# Antibody variants against an SCP-2 sterol transfer family protein

The target is an SCP-2 sterol transfer family protein from Myxococcota: MPYTFLSDEWFAEVDQLVAAAGDLQIPAAMKAVEVNVTVKSATGETPLFMKDGLFTRGHQPAATTTLTLSADLARKIFVDGDAAAGVQAFLTGEIQVDGDLAKLVAMQTVEPSEPQKRLTQRIAAITT

The starting antibody Fv, numbered sequentially along each chain: VH: EVQLVQSGAEVKKPGSSVKVSCKASGGSFSNHIISWVRQAPGQGLEWMGVILPVLGATNYAQKFQGRVTITADESTSTAYMELSSLRSEDTAVYYCARRETKNPGLEYWGQGTLVTVSS VL: NFMLTQPHSVSESPGKTVTISCTRSSGNIGAKYVQWYQQRPGSAPTTVIYENNKRPSGVPDRFSGSIDSSSNSASLTISGLKTEDEADYYCQSNDTSVIAMVFGGGTKLTVL

A model of the two together, with the target as the first chain:
Amino acid sequence: MPYTFLSDEWFAEVDQLVAAAGDLQIPAAMKAVEVNVTVKSATGETPLFMKDGLFTRGHQPAATTTLTLSADLARKIFVDGDAAAGVQAFLTGEIQVDGDLAKLVAMQTVEPSEPQKRLTQRIAAITT
Amino acid sequence: EVQLVQSGAEVKKPGSSVKVSCKASGGSFSNHIISWVRQAPGQGLEWMGVILPVLGATNYAQKFQGRVTITADESTSTAYMELSSLRSEDTAVYYCARRETKNPGLEYWGQGTLVTVSS
Amino acid sequence: NFMLTQPHSVSESPGKTVTISCTRSSGNIGAKYVQWYQQRPGSAPTTVIYENNKRPSGVPDRFSGSIDSSSNSASLTISGLKTEDEADYYCQSNDTSVIAMVFGGGTKLTVL
Repeated sequence: MPYTFLSDEWFAEVDQLVAAAGDLQIPAAMKAVEVNVTVKSATGETPLFMKDGLFTRGHQPAATTTLTLSADLARKIFVDGDAAAGVQAFLTGEIQVDGDLAKLVAMQTVEPSEPQKRLTQRIAAITT
Repeated sequence: EVQLVQSGAEVKKPGSSVKVSCKASGGSFSNHIISWVRQAPGQGLEWMGVILPVLGATNYAQKFQGRVTITADESTSTAYMELSSLRSEDTAVYYCARRETKNPGLEYWGQGTLVTVSS
Repeated sequence: NFMLTQPHSVSESPGKTVTISCTRSSGNIGAKYVQWYQQRPGSAPTTVIYENNKRPSGVPDRFSGSIDSSSNSASLTISGLKTEDEADYYCQSNDTSVIAMVFGGGTKLTVL
């Protein structure tokens, strides 16, 4: 049964999938990237923190880079894995980055590990 | 303090090419997106294309596809726009404009470069 | 692909309020952010409104932007009109289907 993207139920299910996945073999370049994310929707803004390619709720004050985008776009990029939509969004201003864009670009050029790919597919399968 | 300084005015013959430069003073392109916009005499603003210098990613307006090339050299903080097969209707002021990735609009504009195409 | 249509000119007296419209031909005006640029004669454009209704630092609060979904348009409103506001004004929005910036045709504001 799919869960609404960014709902409490969605986060709970994602947490279980992450726990079951074990060692994600996260590439070194992705470990260097810690960013705050603000996801805008019709009902408001959802603050997130991205570390190791994974999201938790809330901003972290120590992170100096903030990424702002719509929920639809966040779904395409982070759940559906649409890298081309990400580059397009930077060019058109659909993504706003305050801070270190070069780290985000470097992360986007790194091939995810096989465990990360499997986790992303499982998260996408439960997301609506 | 960010300034975009463009190369000087040019007079060109039909069929030739022009390459306009746009140098950012006081910073690098690392968090910047550069658009090129032209304005024919007495006319409005016309978007030509965009570059994300950190990736070299570009996109061009369909009207200019095949005639325009936008490049950037991060080591010199300079963007370039080259327009080939010039015609008299390409006579215009050519602007570079910079968007910081934290903002959706064009925040800083160069002073403009007048390109005159005449026989 | 969409177009943004603006009136060719508007005029109003100092101290009054003027509104410049920007109508989107297809798709929803609210789907993408709208920016407004001011261009004085002989000068490069400058931003007066971004993200529909936000002002950059240094832009007076008498400049405001709005979106009207029912008419599928954006508006720039300038209250307390001053002679220094006489300029060309352009709206702009992005067409993400073809990765392009779209400008309106521009509006010449005359302050009489």

All structures and outcomes here are computed from models of the interface rather than measured.

## 1. Heavy R99L

Is the predicted effect of heavy R99L on affinity positive, negative or null? Strongly negative. In CDR-H3, heavy Arg99 hydrogen-bonds to the backbone of target Phe90. Leucine's side chain cannot donate that bond, which may explain why the mutant has no reliable docked position. The starting design remains the incumbent, the best so far.

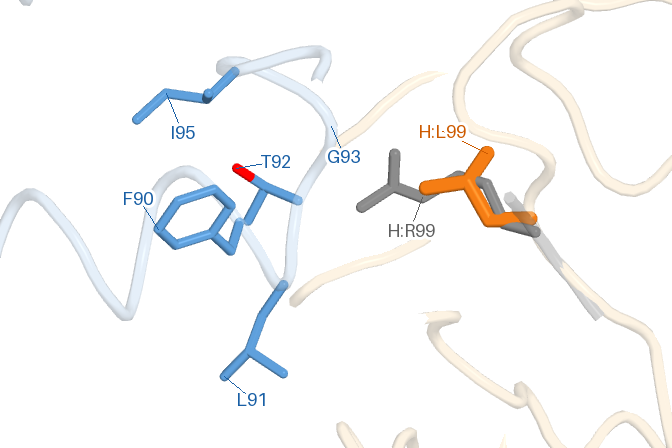
Heavy R99L is overlaid on the earlier pose, with the old side chain gray, the new one orange, and target residues including Phe90 and Ile95 blue. The close-ups each come from a single predicted structure, whose polar contacts are dashed; the text follows the consensus of the predictions, so the two can differ.

## 2. Heavy P104T

Would heavy P104T make a stronger or weaker candidate? Stronger, the prediction suggests. Heavy Pro104 only grazes target Gly93 and Gln96, whereas threonine rests against Gln96. That closer fit may account for the gain, and the mutant becomes the incumbent.

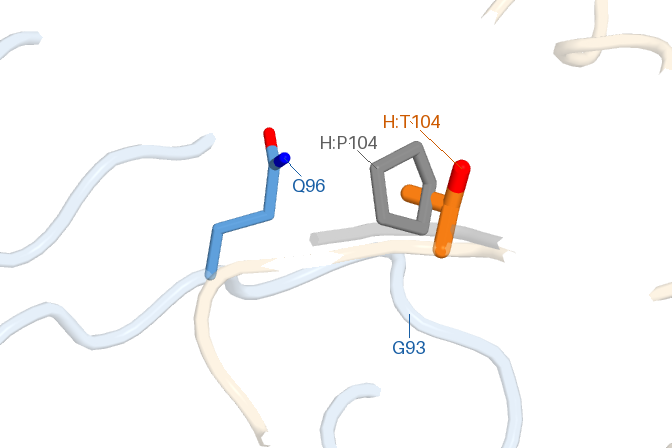
Heavy P104T is shown beside target Gly93 and Gln96.

## 3. Light N52D

Would light N52D bind better or worse than the incumbent? Neither; predicted binding is about the same. This CDR-L2 position makes no lasting target contact as asparagine or aspartate, so the added charge seems to lack a partner. The incumbent stays.

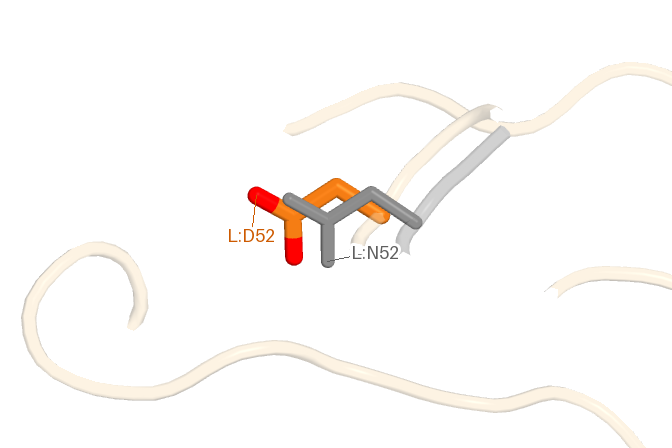
Light N52D is shown with no target residue near enough to draw.

## 4. Heavy T101G and K102R

Do heavy T101G and K102R cost us any binding? Yes, a large loss is predicted. Heavy Thr101 and Lys102 pair backbone to backbone with target Val97, on a strand. The threonine side chain also hydrogen-bonds to that backbone and touches target Leu101, while the lysine lies against target Asp98. The mutant cannot be placed with confidence and is dropped, though this pair alone cannot tell us which substitution is responsible.

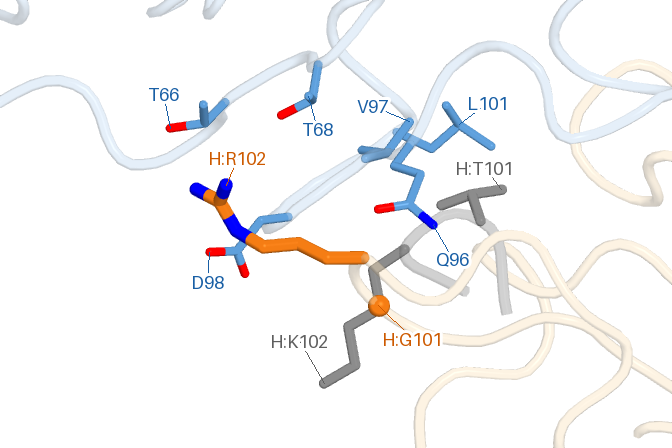
Heavy T101G and K102R are shown near target Gln96, Val97, Asp98 and Leu101.

## 5. Heavy K102R

By our best estimate, does heavy K102R alone strengthen, weaken or preserve binding? It is predicted to preserve it. Arginine retains the contacts with target Val97 and Asp98, and its backbone adds a hydrogen bond to target Gln96 without evident benefit. The incumbent stays.

This points to heavy T101G in the previous mutant. Glycine removes threonine's hydroxyl and probably loosens the loop that pairs with the target strand.

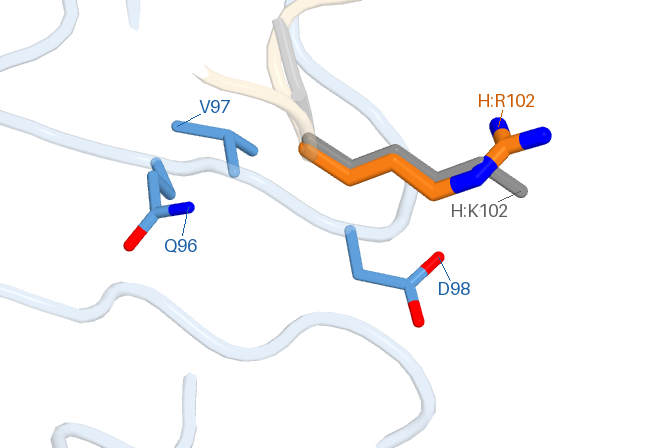
Heavy K102R is shown alongside target Gln96, Val97 and Asp98.

## 6. Heavy R99Q

Would you keep heavy R99Q or drop it? Drop it; predicted binding suffers badly. Arginine hydrogen-bonds to the backbone of target Phe90, but with glutamine no dependable complex emerges. Since both leucine and polar glutamine fail, the position probably needs arginine's reach or charged guanidinium group.

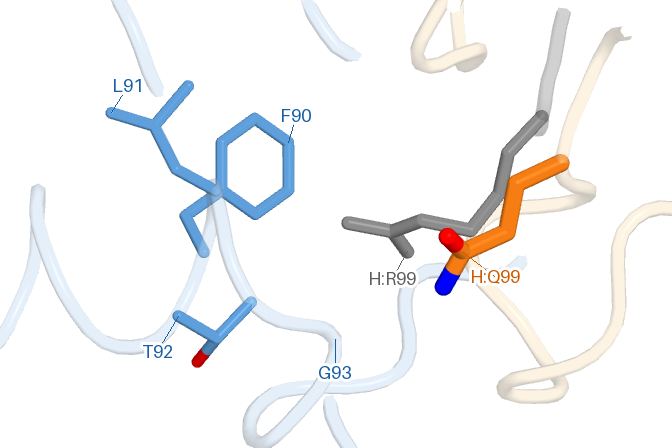
Heavy R99Q is shown with target Phe90 through Gly93.

## 7. Heavy N31D and light I99F

Is the combined effect of heavy N31D and light I99F on affinity positive, negative or null? Positive, as modelled, and both carry forward. Heavy Asn31 hydrogen-bonds to the backbone of target Gly99, whereas aspartate merely brushes target Leu101. In CDR-L3, light Ile99 contacts target Gln88, Leu91 and Thr92, while phenylalanine covers Ala85, Gln88 and Ala89 on that helical surface.

The antibody also shifts. Heavy Ile33, Trp47 and Ala57 gain contacts with target Phe90, Thr92 and Leu91, respectively, as some packing elsewhere is lost. Neither substitution can take the credit alone.

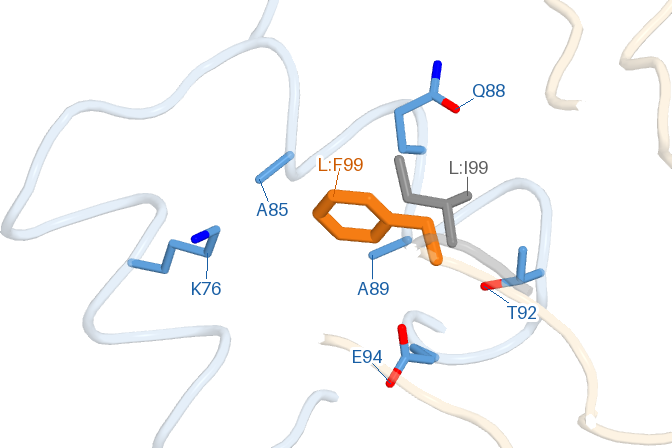
Light I99F is shown near target Ala85, Gln88 and Ala89, with the old binder overlaid on the new pose.

## 8. Light T96K

Would light T96K make a stronger or weaker candidate? Far weaker, by prediction. Light Thr96 sits against target Glu94 and hydrogen-bonds to it. Lysine might look attractive beside a glutamate, yet the mutant yields no trustworthy binding arrangement. Its length may be unsuitable where a compact hydroxyl fits, and threonine stays.

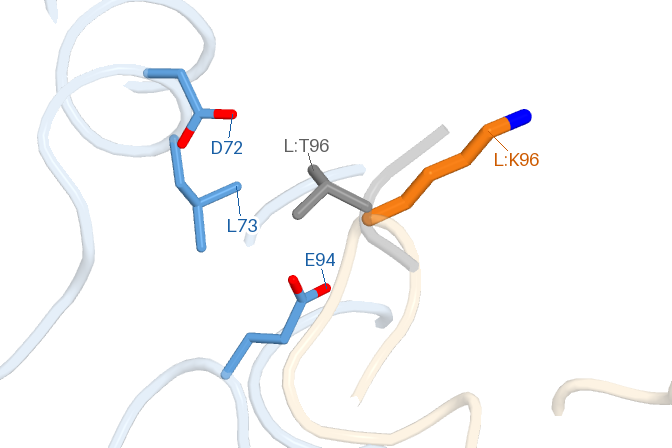
Light T96K is overlaid on the earlier pose beside target Asp72, Leu73 and Glu94.

## 9. Heavy T104P

Would heavy T104P bind better or worse than the incumbent? Better, in the model, so proline returns. Both residues lean on target Gln96, and light Tyr33 now contacts it too. The preference is the reverse of that in mutant 2. Perhaps proline's rigidity suits the shifted pose, which is a reason to revisit a position when its surroundings change.

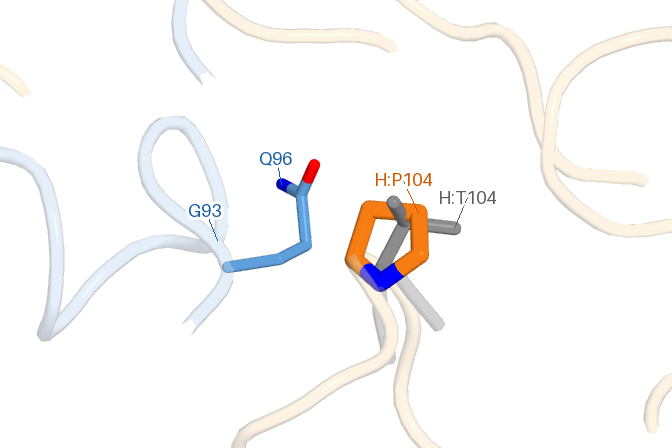
Heavy T104P is shown beside target Gly93 and Gln96.

## 10. Heavy P104D and light Y33N

Do heavy P104D and light Y33N cost us anything? Yes, predicted binding falls, and the incumbent stays. In CDR-L1, light Tyr33 lies against target Lys40, Thr68 and Gln96 and hydrogen-bonds to Glu45. Asparagine hardly reaches Lys40 and Gln96, and light Gly30 loses its backbone bond to target Lys40. Heavy Asp104 keeps proline's contact with target Gln96 and adds Gly93. Losing the aromatic ring is thus a plausible cause, though it is not isolated.

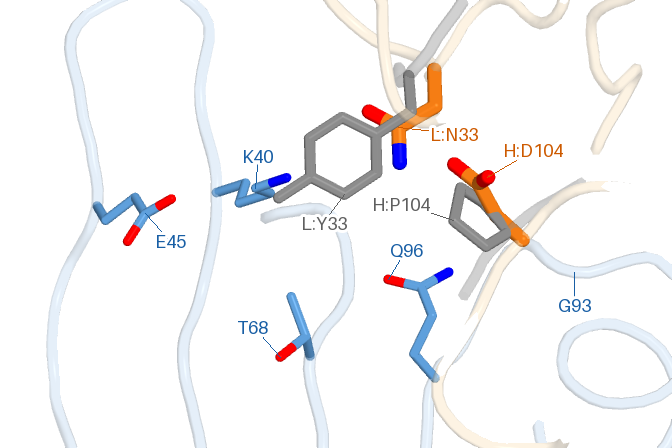
Light Y33N and heavy P104D are shown with target Lys40, Glu45, Thr68, Gly93 and Gln96.

## 11. Heavy I33P and light N52D

Would you estimate that heavy I33P with light N52D strengthens, weakens or preserves binding? It strengthens predicted binding, giving a new incumbent. In CDR-H1, proline meets target Phe90 and Leu91 as isoleucine does. Light Asn52 only skims target Lys40, but aspartate forms a salt bridge with it. Light Lys32 and Asn94 gain contacts with target Glu94 and Thr92, respectively, while heavy Leu55 leaves target Val105.

The salt bridge, absent in mutant 3, may depend on the shifted pose, but the proline could also contribute to the gain.

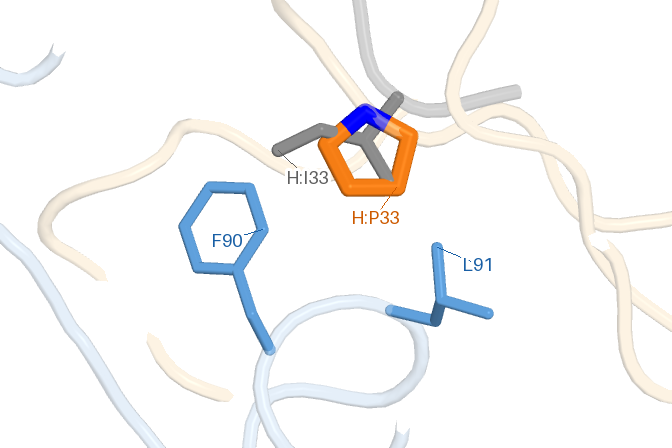
Heavy I33P is shown against target Phe90 and Leu91.

## 12. Light D95S and F99M

Would you keep or drop light D95S with F99M? Either way; predicted binding hardly moves, so the incumbent stays. Light residue 95 remains at the fringe of target Glu94, and methionine takes over phenylalanine's contacts with target Ala85, Gln88 and Ala89. Heavy Asn59 gains a hydrogen bond to target Gln88 as light Asn94 loses one to target Thr92, possibly an even trade.

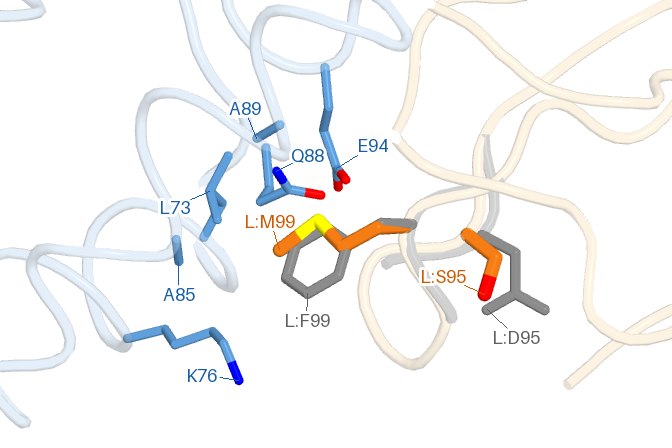
Light D95S and F99M are shown near target Ala85, Gln88, Ala89 and Glu94.

## 13. Heavy P104G and light T96R

Is the effect of heavy P104G with light T96R positive, negative or null? Very negative for predicted affinity, and neither is kept. Glycine gives up most of proline's contact with target Gln96. Arginine still touches target Glu94 but exchanges threonine's hydrogen bond there for a salt bridge to target Asp72. Heavy Trp47 and Arg99 lose packing against target Thr92 and Phe90, and light Gly30 loses its bond to target Lys40.

As in mutant 8, a long cation may disturb the fit, although glycine's flexibility could also hurt.

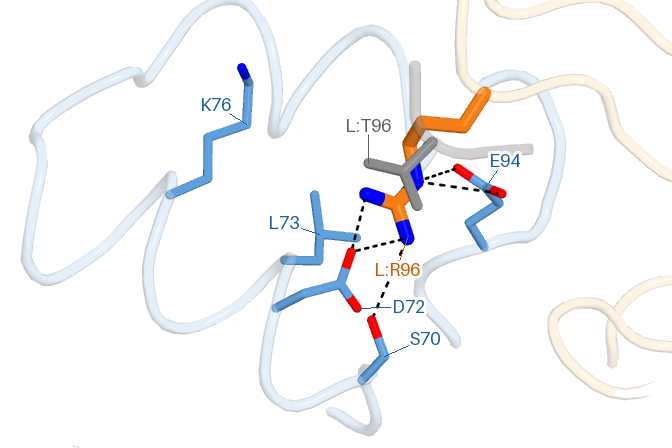
Light T96R is shown among target residues including Asp72 and Glu94.

## 14. Light F99I

Would light F99I make a stronger or weaker candidate? Neither; it is predicted to be about equivalent. Isoleucine keeps the contacts with target Ala85, Gln88 and Ala89. The hydrogen-bond trade of mutant 12 recurs, and light Thr96 gains contact with target Asp72 and Leu73. An aromatic ring seems unnecessary in this background, though the incumbent retains it.

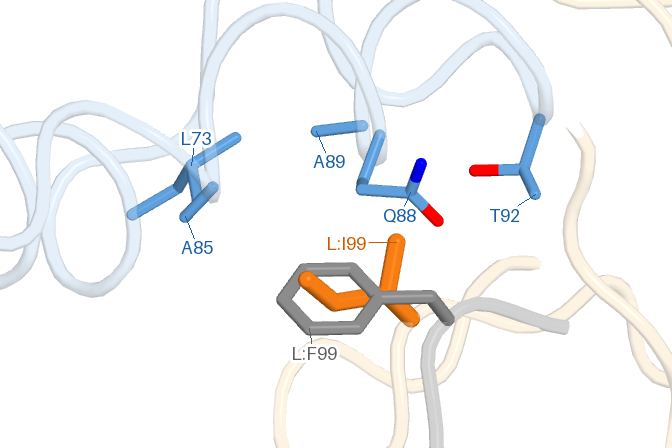
Light F99I is shown beside target Ala85, Gln88 and Ala89.

## What this target wants

The best design overall is mutant 11: VH: EVQLVQSGAEVKKPGSSVKVSCKASGGSFSDHPISWVRQAPGQGLEWMGVILPVLGATNYAQKFQGRVTITADESTSTAYMELSSLRSEDTAVYYCARRETKNPGLEYWGQGTLVTVSS VL: NFMLTQPHSVSESPGKTVTISCTRSSGNIGAKYVQWYQQRPGSAPTTVIYEDNKRPSGVPDRFSGSIDSSSNSASLTISGLKTEDEADYYCQSNDTSVFAMVFGGGTKLTVL

It carries heavy N31D and I33P with light N52D and I99F, and is predicted to bind far better than the start, with a confidently modelled interface.

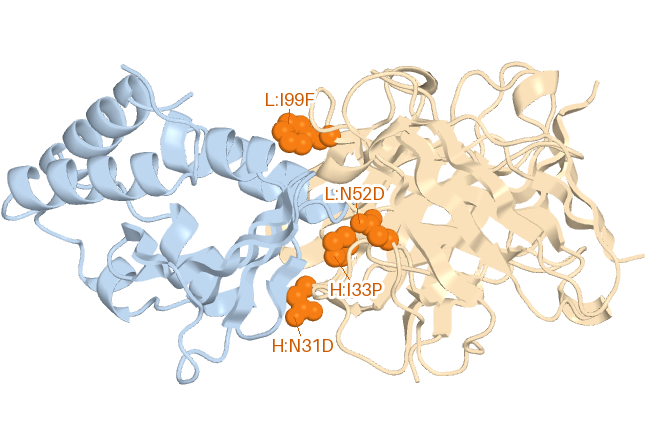
The final complex shows the target in pale blue and the binder in pale orange, with side chains that differ from the start as orange spheres.

The predictions favor a CDR-H3 that grips the target's backbone, with arginine at heavy 99 for target Phe90 and Ile95, and threonine at heavy 101 for target Val97. Heavy 102 accepts lysine or arginine, and heavy 104 prefers proline in the final pose.

Hydrophobic side chains suit the target's helical surface. Heavy Pro33, Trp47, Val50 and Leu52 cover target Phe90 through Thr92, while light 99 accepts phenylalanine, isoleucine or, alongside light D95S, methionine. The target's charged residues take specific partners: light Tyr33 for Lys40 and Glu45, light Asp52 for Lys40, light Lys32 for Asp72 and Glu94, and compact light Thr96 for Glu94.

The predictions argue against replacing heavy Arg99 or putting a long cation at light 96. On the less direct evidence of paired substitutions, they also disfavor glycine at heavy 101 and shrinking light Tyr33.